Interviewer: A phenylalanine on a helix marks our site on the target, a Roadblock/LAMTOR2 domain-containing protein from Thermofilum pendens.

The target sequence is MSKPLVEIEELTTESVTKLLLSLGAERVAVFSEDWKLLFAHPTEEEGDSLKSIGASLSIFLDESSPWLFLRREERTVVLVKVEGAFIVVEGDIKPSDADLVVLLGRLLVE

The starting design, a 66-residue minibinder, is SVDIKVKVYDGYIEYTIYVYDEDTDTTSILIMYDPPVGKKLDENGKPDAEIIELIAEFALDYFDNN

How do they meet?

Designer: That residue, target Phe60, is surrounded by binder Met32, Leu54, Ile55 and Phe58. The binder's third strand pairs with a target strand through backbone hydrogen bonds, from Ile31 to target Arg71 and from Tyr33 to target Phe69. On the binder's helix, Tyr62 and Phe63 reach target Arg72. Every structure and outcome here is computed, with no experiment behind it.

Interviewer: What comes of changing the binder's leucine 30 to aspartate, glycine 38 to histidine and lysine 39 to tyrosine?

Designer: Predicted affinity holds steady, so we keep the starting design. Leu30 rests against target Arg72, but Asp30 finds no lasting partner despite its complementary charge. Loop positions 38 and 39 have none before or after. The binder also docks differently, which complicates the comparison.

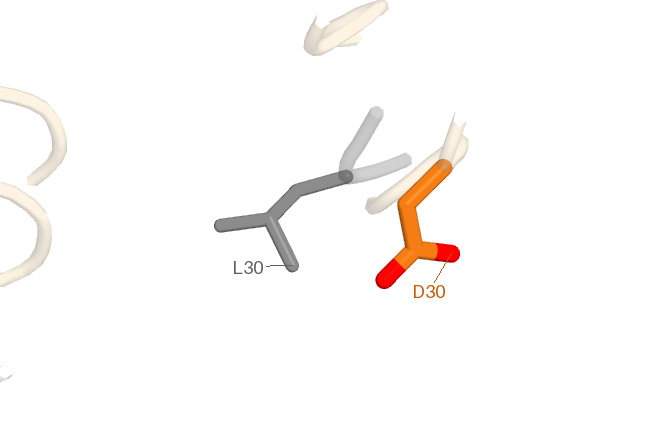
Leucine 30 to aspartate, with the old binder overlaid on the new pose, the old side chain gray and the new orange; target residues, blue in these close-ups, are too distant to appear. Throughout, dashed lines are the polar contacts of just the one model drawn; some don't hold up in repeat predictions, and the text doesn't count them.

Interviewer: And aspartate 34 to alanine, on the third strand?

Designer: The modelled interface improves greatly, making this the current lead. Asp34 only grazes target Trp67 and Leu68, and Ala34 grazes those and Ser65. Nearby, binder Val37 gains contact with target Ser64, while binder Lys40 hydrogen-bonds to target Ser65 and the Phe60 backbone. Removing a charge beside hydrophobic residues probably lets this region settle closer.

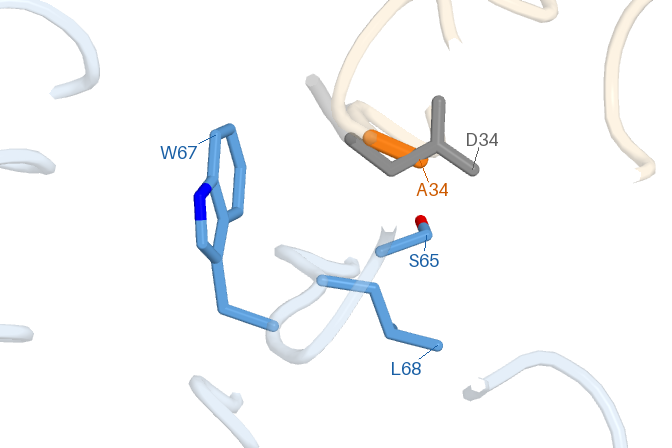
Aspartate 34 to alanine, beside target Ser65, Trp67 and Leu68.

Interviewer: Next come methionine 32 to tyrosine, proline 35 to lysine and phenylalanine 63 to tyrosine.

Designer: Predicted affinity falls sharply, and no reliable binding pose emerges. In the current lead, Met32 lies against target Phe60, Leu68 and Leu70, Pro35 against target Ser65 and Trp67, and Phe63 against target Arg72. Crowding at 32 or a looser loop at 35 could be responsible, but three contact points change together.

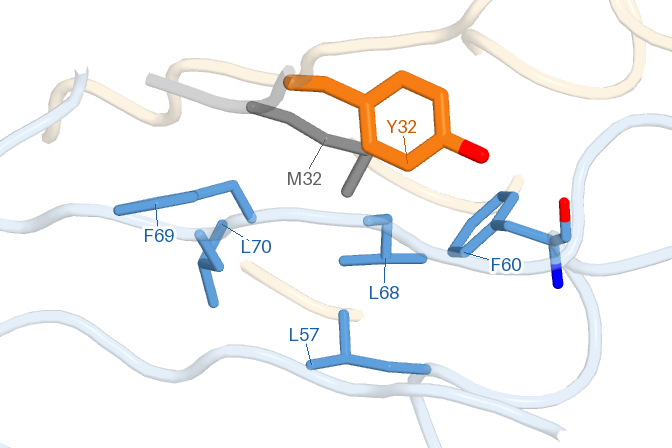
Methionine 32 to tyrosine, overlaid on the earlier pose near target Leu57, Phe60, Leu68, Phe69 and Leu70.

Interviewer: What about isoleucine 29 to leucine, isoleucine 31 to threonine and leucine 54 to isoleucine?

Designer: The modelled interface is about as good, and the current lead stands. Position 29 still brushes target Arg71 and Arg72, and Ile54 takes over the contact with target Phe60. Thr31 keeps the bond to target Arg71, which uses backbone atoms. Like isoleucine, threonine branches at its first side-chain carbon, a shape that suits strands.

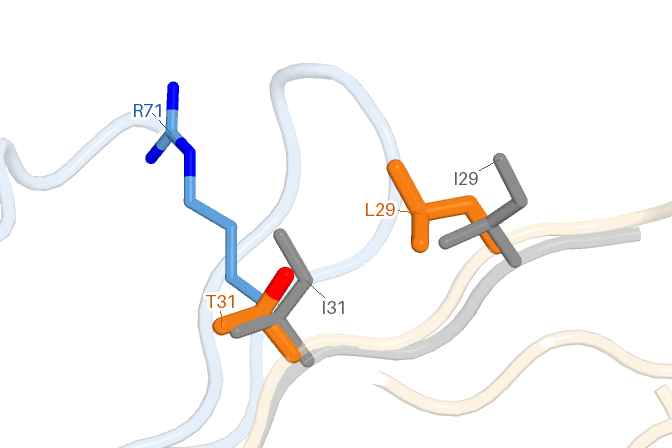
Isoleucine 31 to threonine and isoleucine 29 to leucine, with target Arg71.

Interviewer: Suppose we change leucine 30 to glutamine and isoleucine 31 to leucine.

Designer: That is predicted to weaken binding severely, leaving no dependable pose. Leu30 had covered target Leu70 and Arg72, while Ile31 paired with target Arg71. Glutamine is more polar and leucine favors strands less than isoleucine, so either might unsettle the pairing.

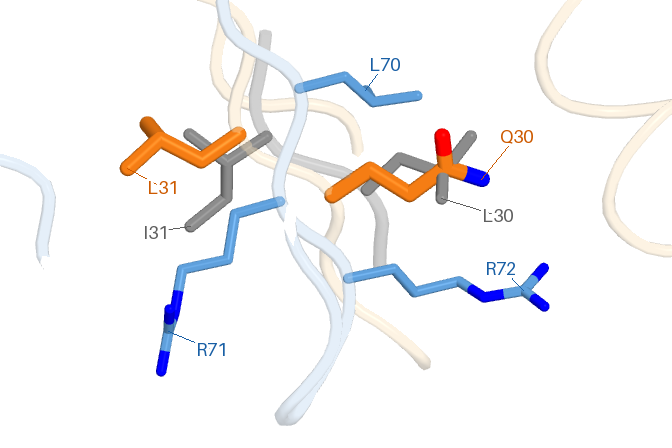
Leucine 30 to glutamine and isoleucine 31 to leucine, with target Leu70, Arg71 and Arg72.

Interviewer: How about isoleucine 29 to glutamate with isoleucine 31 to threonine?

Designer: By the score it is level with the current lead, which stays. Thr31 again preserves the backbone bond. Glu29 merely skims target Arg72, forming no salt bridge, and binder Tyr33 loses target Pro95. Position 29 seems too peripheral for its charge to help.

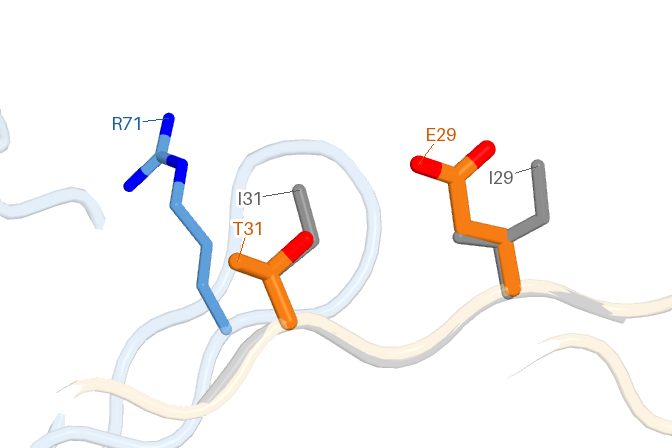
Isoleucine 31 to threonine and isoleucine 29 to glutamate, with target Arg71.

Interviewer: What does lysine 40 to glycine do?

Designer: Predicted affinity scarcely moves, so it is not adopted. The loop's hydrogen bonds to target Ser65 and the Phe60 backbone vanish, while binder Lys39 picks up target Asp62. Either that compensates, or those bonds contribute little, as is common where water competes.

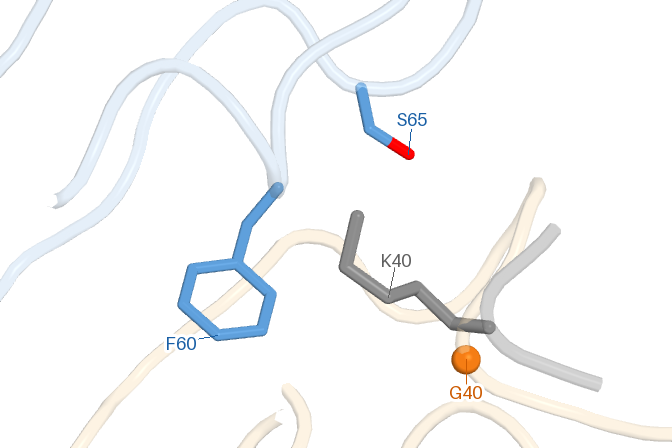
Lysine 40 to glycine, near target Phe60 and Ser65.

Interviewer: Take isoleucine 31 to serine, alanine 34 to tyrosine and leucine 54 to phenylalanine.

Designer: The modelled interface deteriorates badly. Ser31 retains the backbone bond, Tyr34 presses on target Leu68 where alanine only grazed, and Phe54 still meets target Phe60. Binder Lys40 loses both hydrogen bonds, but we have seen that tolerated. The two new rings may crowd the interface, or serine may support the strand poorly.

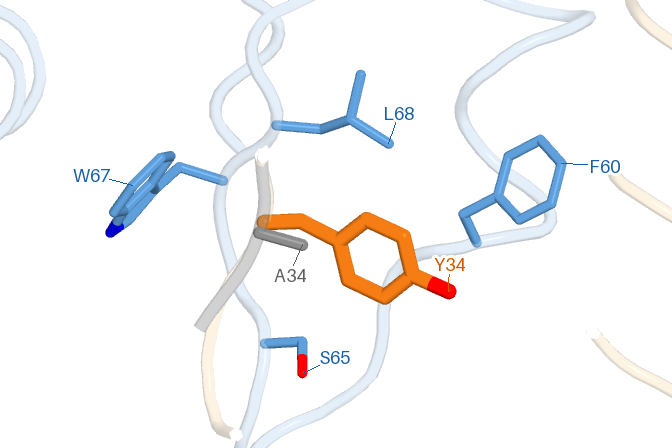
Alanine 34 to tyrosine, with target Phe60, Ser65, Trp67 and Leu68.

Interviewer: And glycine 11 to lysine, isoleucine 29 to valine and leucine 30 to tyrosine?

Designer: Predicted affinity rises, and this becomes the current lead. Gly11 hardly reached target Trp67, whereas Lys11 forms a salt bridge from its loop to target Asp99. Val29 stays peripheral. Tyr30 gives up target Leu70 but keeps Arg72, a suitable partner for an aromatic ring.

The binder's helix gains too: Ile51 meets target Phe60, Ala59 target Leu70, and Tyr62 target Val77. Meanwhile binder Met32 loses its packing on target Phe60 and Leu70, and binder Lys40 its bond to that Phe60 backbone. The salt bridge and helix contacts plausibly help, though no mutation is isolated.

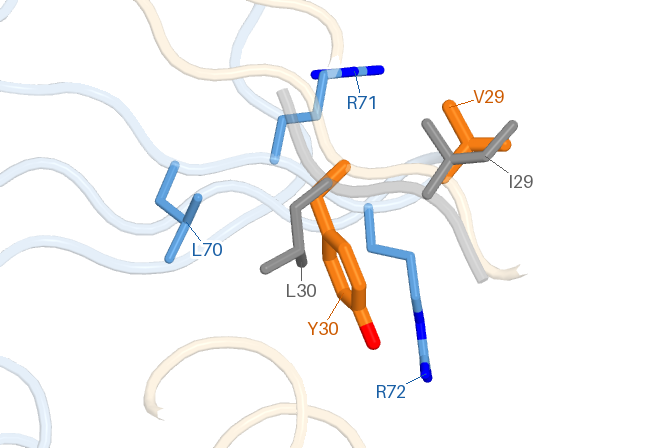
Leucine 30 to tyrosine and isoleucine 29 to valine, beside target Leu70, Arg71 and Arg72.

Interviewer: What follows from isoleucine 31 to leucine, leucine 54 to phenylalanine and asparagine 66 to isoleucine?

Designer: That variant is far inferior by the score. Leu31 keeps its backbone bond and adds target Pro95, Phe54 reaches target Ile59 as well as Phe60, and Ile66 replaces a backbone hydrogen bond to target Arg75 with packing. However, binder Phe58 loses target Phe60 and binder Ala59 loses target Leu70, so the larger ring may displace the helix. Leu31 and Phe54 have each appeared in an earlier setback, never alone.

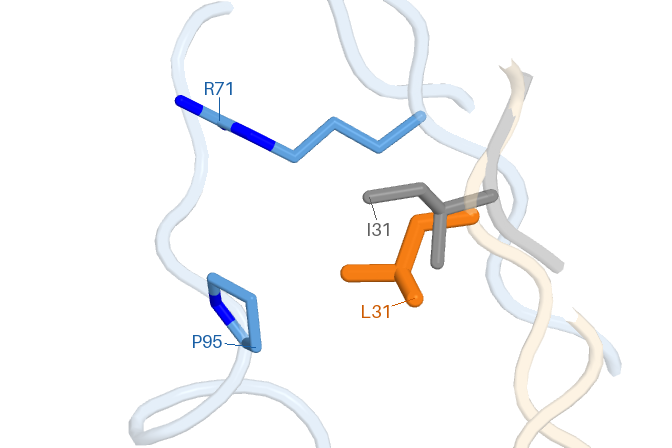
Isoleucine 31 to leucine, with target Arg71 and Pro95.

Interviewer: Now the binder's leucine 54 to glutamate and leucine 60 to phenylalanine.

Designer: The pair is predicted to strengthen binding and gives us a new current lead. Glu54 only brushes target Phe60, where leucine packed, and binder position 60 has no stable target contact either way. Binder Phe63 gains target Val77, while binder Asn66 loses its bond to target Arg75. The helix may sit better, but the contacts do not clearly explain the gain.

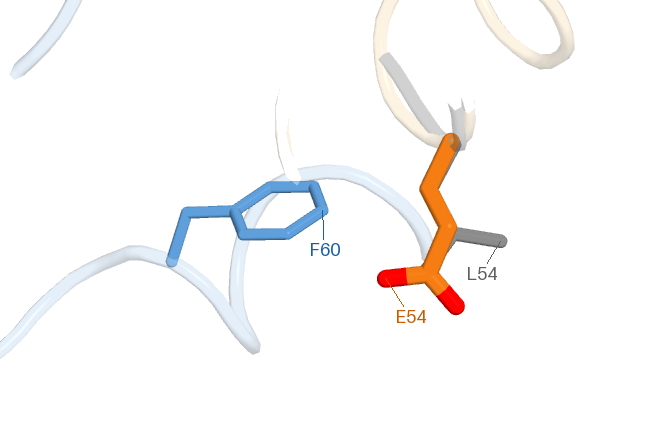
Leucine 54 to glutamate, beside target Phe60.

Interviewer: How do methionine 32 to valine and phenylalanine 63 to tryptophan fare?

Designer: The modelled interface deteriorates. Val32 packs against target Leu68, whereas methionine lightly touched target Phe69 and Leu70. Trp63 meets the same target residues as phenylalanine: Leu70, Arg71, Arg72, Arg75 and Val77. Binder Tyr62 even gains a hydrogen bond to target Glu90. The loss may reflect a poorer shape fit at either position.

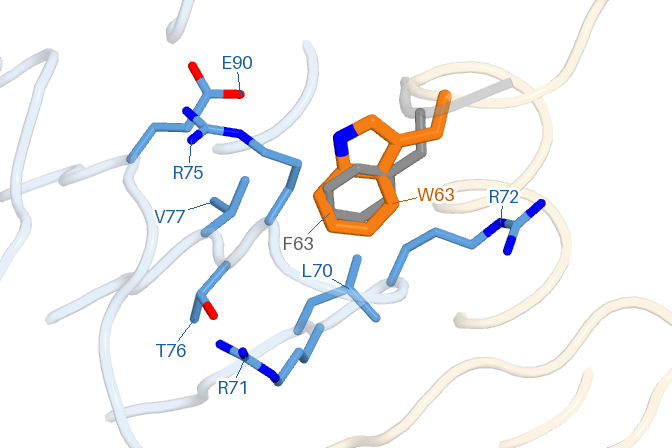
Phenylalanine 63 to tryptophan, among target Leu70, Arg71, Arg72, Arg75, Val77 and Glu90.

Interviewer: Consider valine 8 to threonine, phenylalanine 58 to lysine and tyrosine 62 to phenylalanine.

Designer: Predicted affinity falls steeply. Position 8 stays off the target, and Lys58 retains target Ser56 and Phe60, presumably through its hydrocarbon stem. Phe62 adds target Leu50 and Glu90 to the tyrosine's Ile53 and Val77. Binder Phe63 loses target Arg71 but gains a backbone bond to target Arg75. These contacts offer little explanation for such a drop.

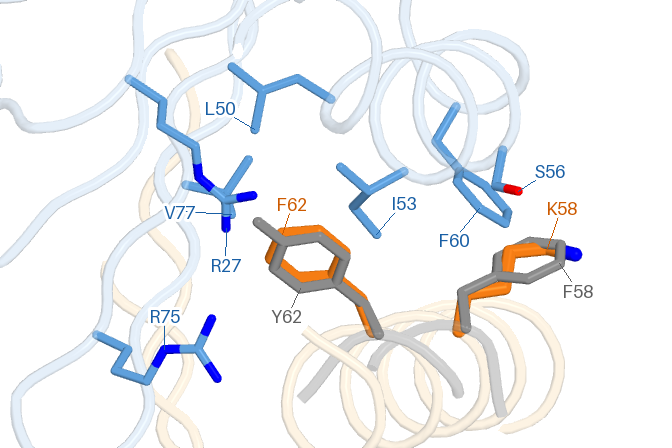
Tyrosine 62 to phenylalanine and phenylalanine 58 to lysine, with target residues including Leu50, Ile53, Ser56, Phe60 and Val77.

Interviewer: What of isoleucine 51 to lysine, isoleucine 52 to leucine and glutamate 57 to aspartate?

Designer: The result is inferior by the score. Lys51 still lies on target Phe60, and positions 52 and 57 remain without steady partners. Binder Tyr62 gains the bond to target Glu90, but binder Phe63 loses target Arg71. Lysine may cover the ring less well than isoleucine, and aspartate is a poorer helix former than glutamate.

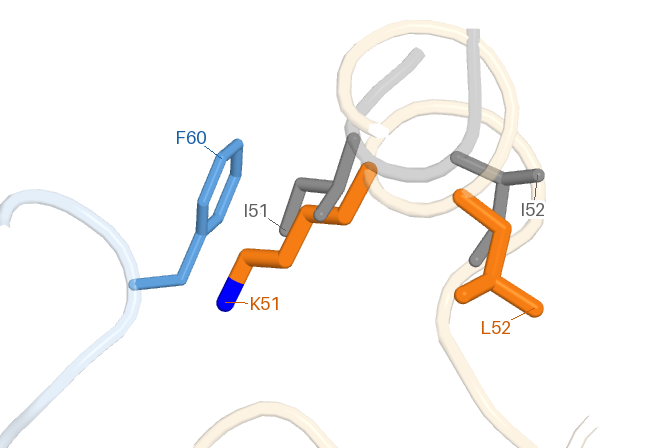
Isoleucine 51 to lysine and isoleucine 52 to leucine, near target Phe60.

Interviewer: And tyrosine 30 to valine with isoleucine 51 to lysine?

Designer: Together they are predicted to weaken binding considerably. Val30 loses the packing on target Arg72 and only skims target Leu70 and Arg71, while Lys51 keeps target Phe60. Binder Met32 and Ile55 gain target Leu70, to no avail. Uncovering the arginine may be costly here, though Lys51 is also suspect.

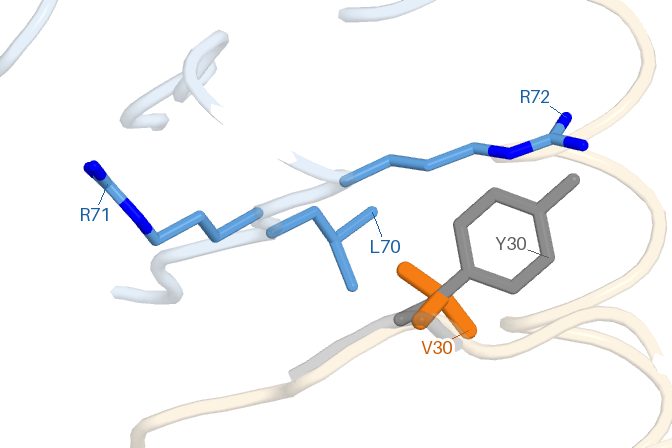
Tyrosine 30 to valine, with target Leu70, Arg71 and Arg72.

Interviewer: What happens with lysine 40 to tyrosine, phenylalanine 58 to lysine and tyrosine 62 to phenylalanine?

Designer: Predicted affinity is essentially unchanged, and the current lead remains. Lys40 has no steady contact by now, but Tyr40 hydrogen-bonds to the target Phe60 backbone and leans on target Leu68. Binder Tyr12 and Tyr33 also gain target Trp67. Lys58 keeps its predecessor's partners, and Phe62 holds target Ile53 while trading Val77 for Leu50 and Glu90. Since the same mutations at 58 and 62 accompanied a steep fall earlier, Tyr40 may be compensating, although Thr8 is also absent.

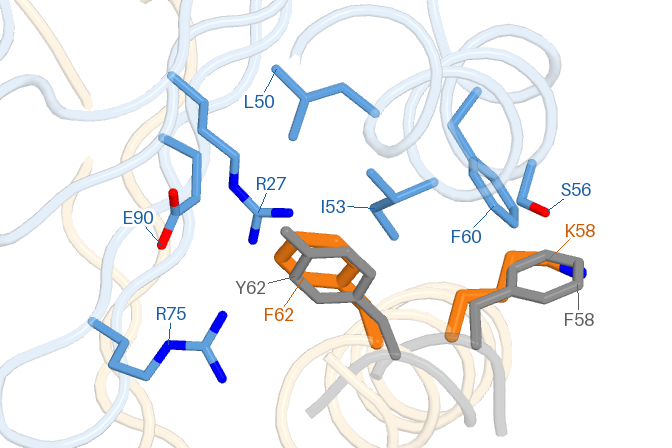
Tyrosine 62 to phenylalanine and phenylalanine 58 to lysine, with target residues including Leu50, Ile53, Ser56, Phe60 and Glu90.

Interviewer: How about isoleucine 52 to leucine with tyrosine 62 to phenylalanine?

Designer: The modelled interface deteriorates markedly. Position 52 remains off the target, and Phe62 keeps target Ile53 but loses Val77. Binder Ile51 leaves target Phe60, and binder Ala59 and Phe63 leave target Leu70, suggesting that the helix shifts.

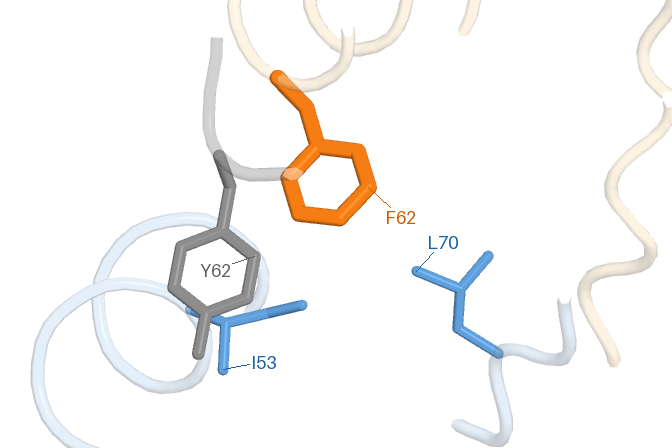
Tyrosine 62 to phenylalanine, with the old binder overlaid on the new pose, near target Ile53 and Leu70.

Interviewer: And tyrosine 62 to phenylalanine alone?

Designer: Predicted affinity falls a long way, this time attributable to one mutation. Phe62 retains only target Ile53, and binder Phe63 loses target Arg71 and Val77. The hydroxyl may help position the helix end, a role that the Tyr40 variant could offset elsewhere. Its bond to target Glu90 appears only in two inferior variants, so that bond is no established explanation.

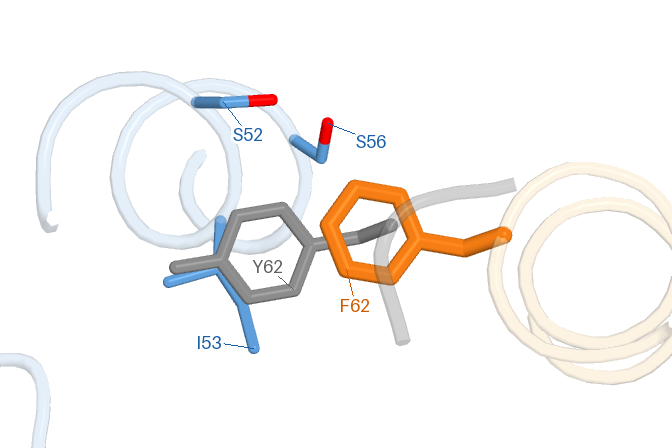
Tyrosine 62 to phenylalanine, with the old binder overlaid on the new pose, near target Ser52, Ile53 and Ser56.

Interviewer: Which design is best overall?

Designer: The current lead from the step that introduced Glu54 and binder Phe60, which also carries Lys11, Val29, Tyr30 and Ala34. It is far superior to the start by the score, with a confidently modelled interface.

Its sequence is SVDIKVKVYDKYIEYTIYVYDEDTDTTSVYIMYAPPVGKKLDENGKPDAEIIEEIAEFAFDYFDNN

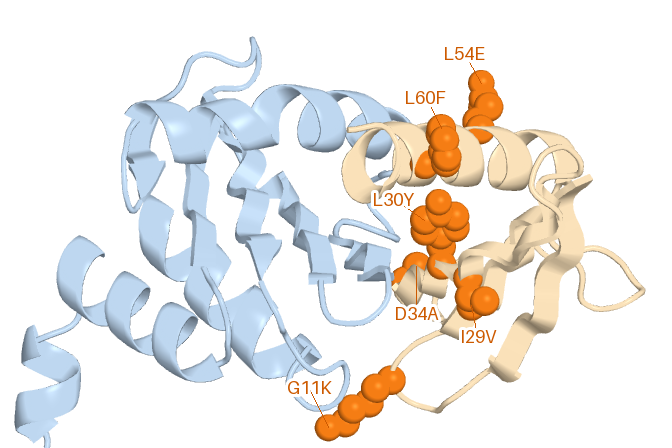
The final complex, with the target pale blue, the binder pale orange and side chains that differ from the start as orange spheres.

Interviewer: So what does this target want from a binder?

Designer: The predictions favor a paired strand beside a closely fitted helix. Binder positions 31 and 33 supply backbone bonds to target Arg71 and Phe69, with isoleucine or threonine at 31. Small, uncharged Ala34 suits the spot by target Trp67 and Leu68, with binder Pro35 alongside. The best model also sets binder Tyr30 and Asp64 against target Arg72, and binder Lys11 against target Asp99.

On the helix, the predictions favor hydrophobic Ile51, Ile55 and Phe58 around target Phe60, while position 54 can be polar. Binder Ala59 meets target Leu70, binder Tyr62 covers target Ile53 and Val77, and binder Phe63 lies among target Leu70, Val77 and the neighboring arginines.

The clearest things to avoid are aspartate at binder position 34 and removing the Tyr62 hydroxyl on its own. Leucine at 31, lysine at 51 and bulkier rings at 32, 34, 54 or 63 also look unfavorable, though they are seen only in combination. Extra contacts alone do not ensure higher predicted affinity.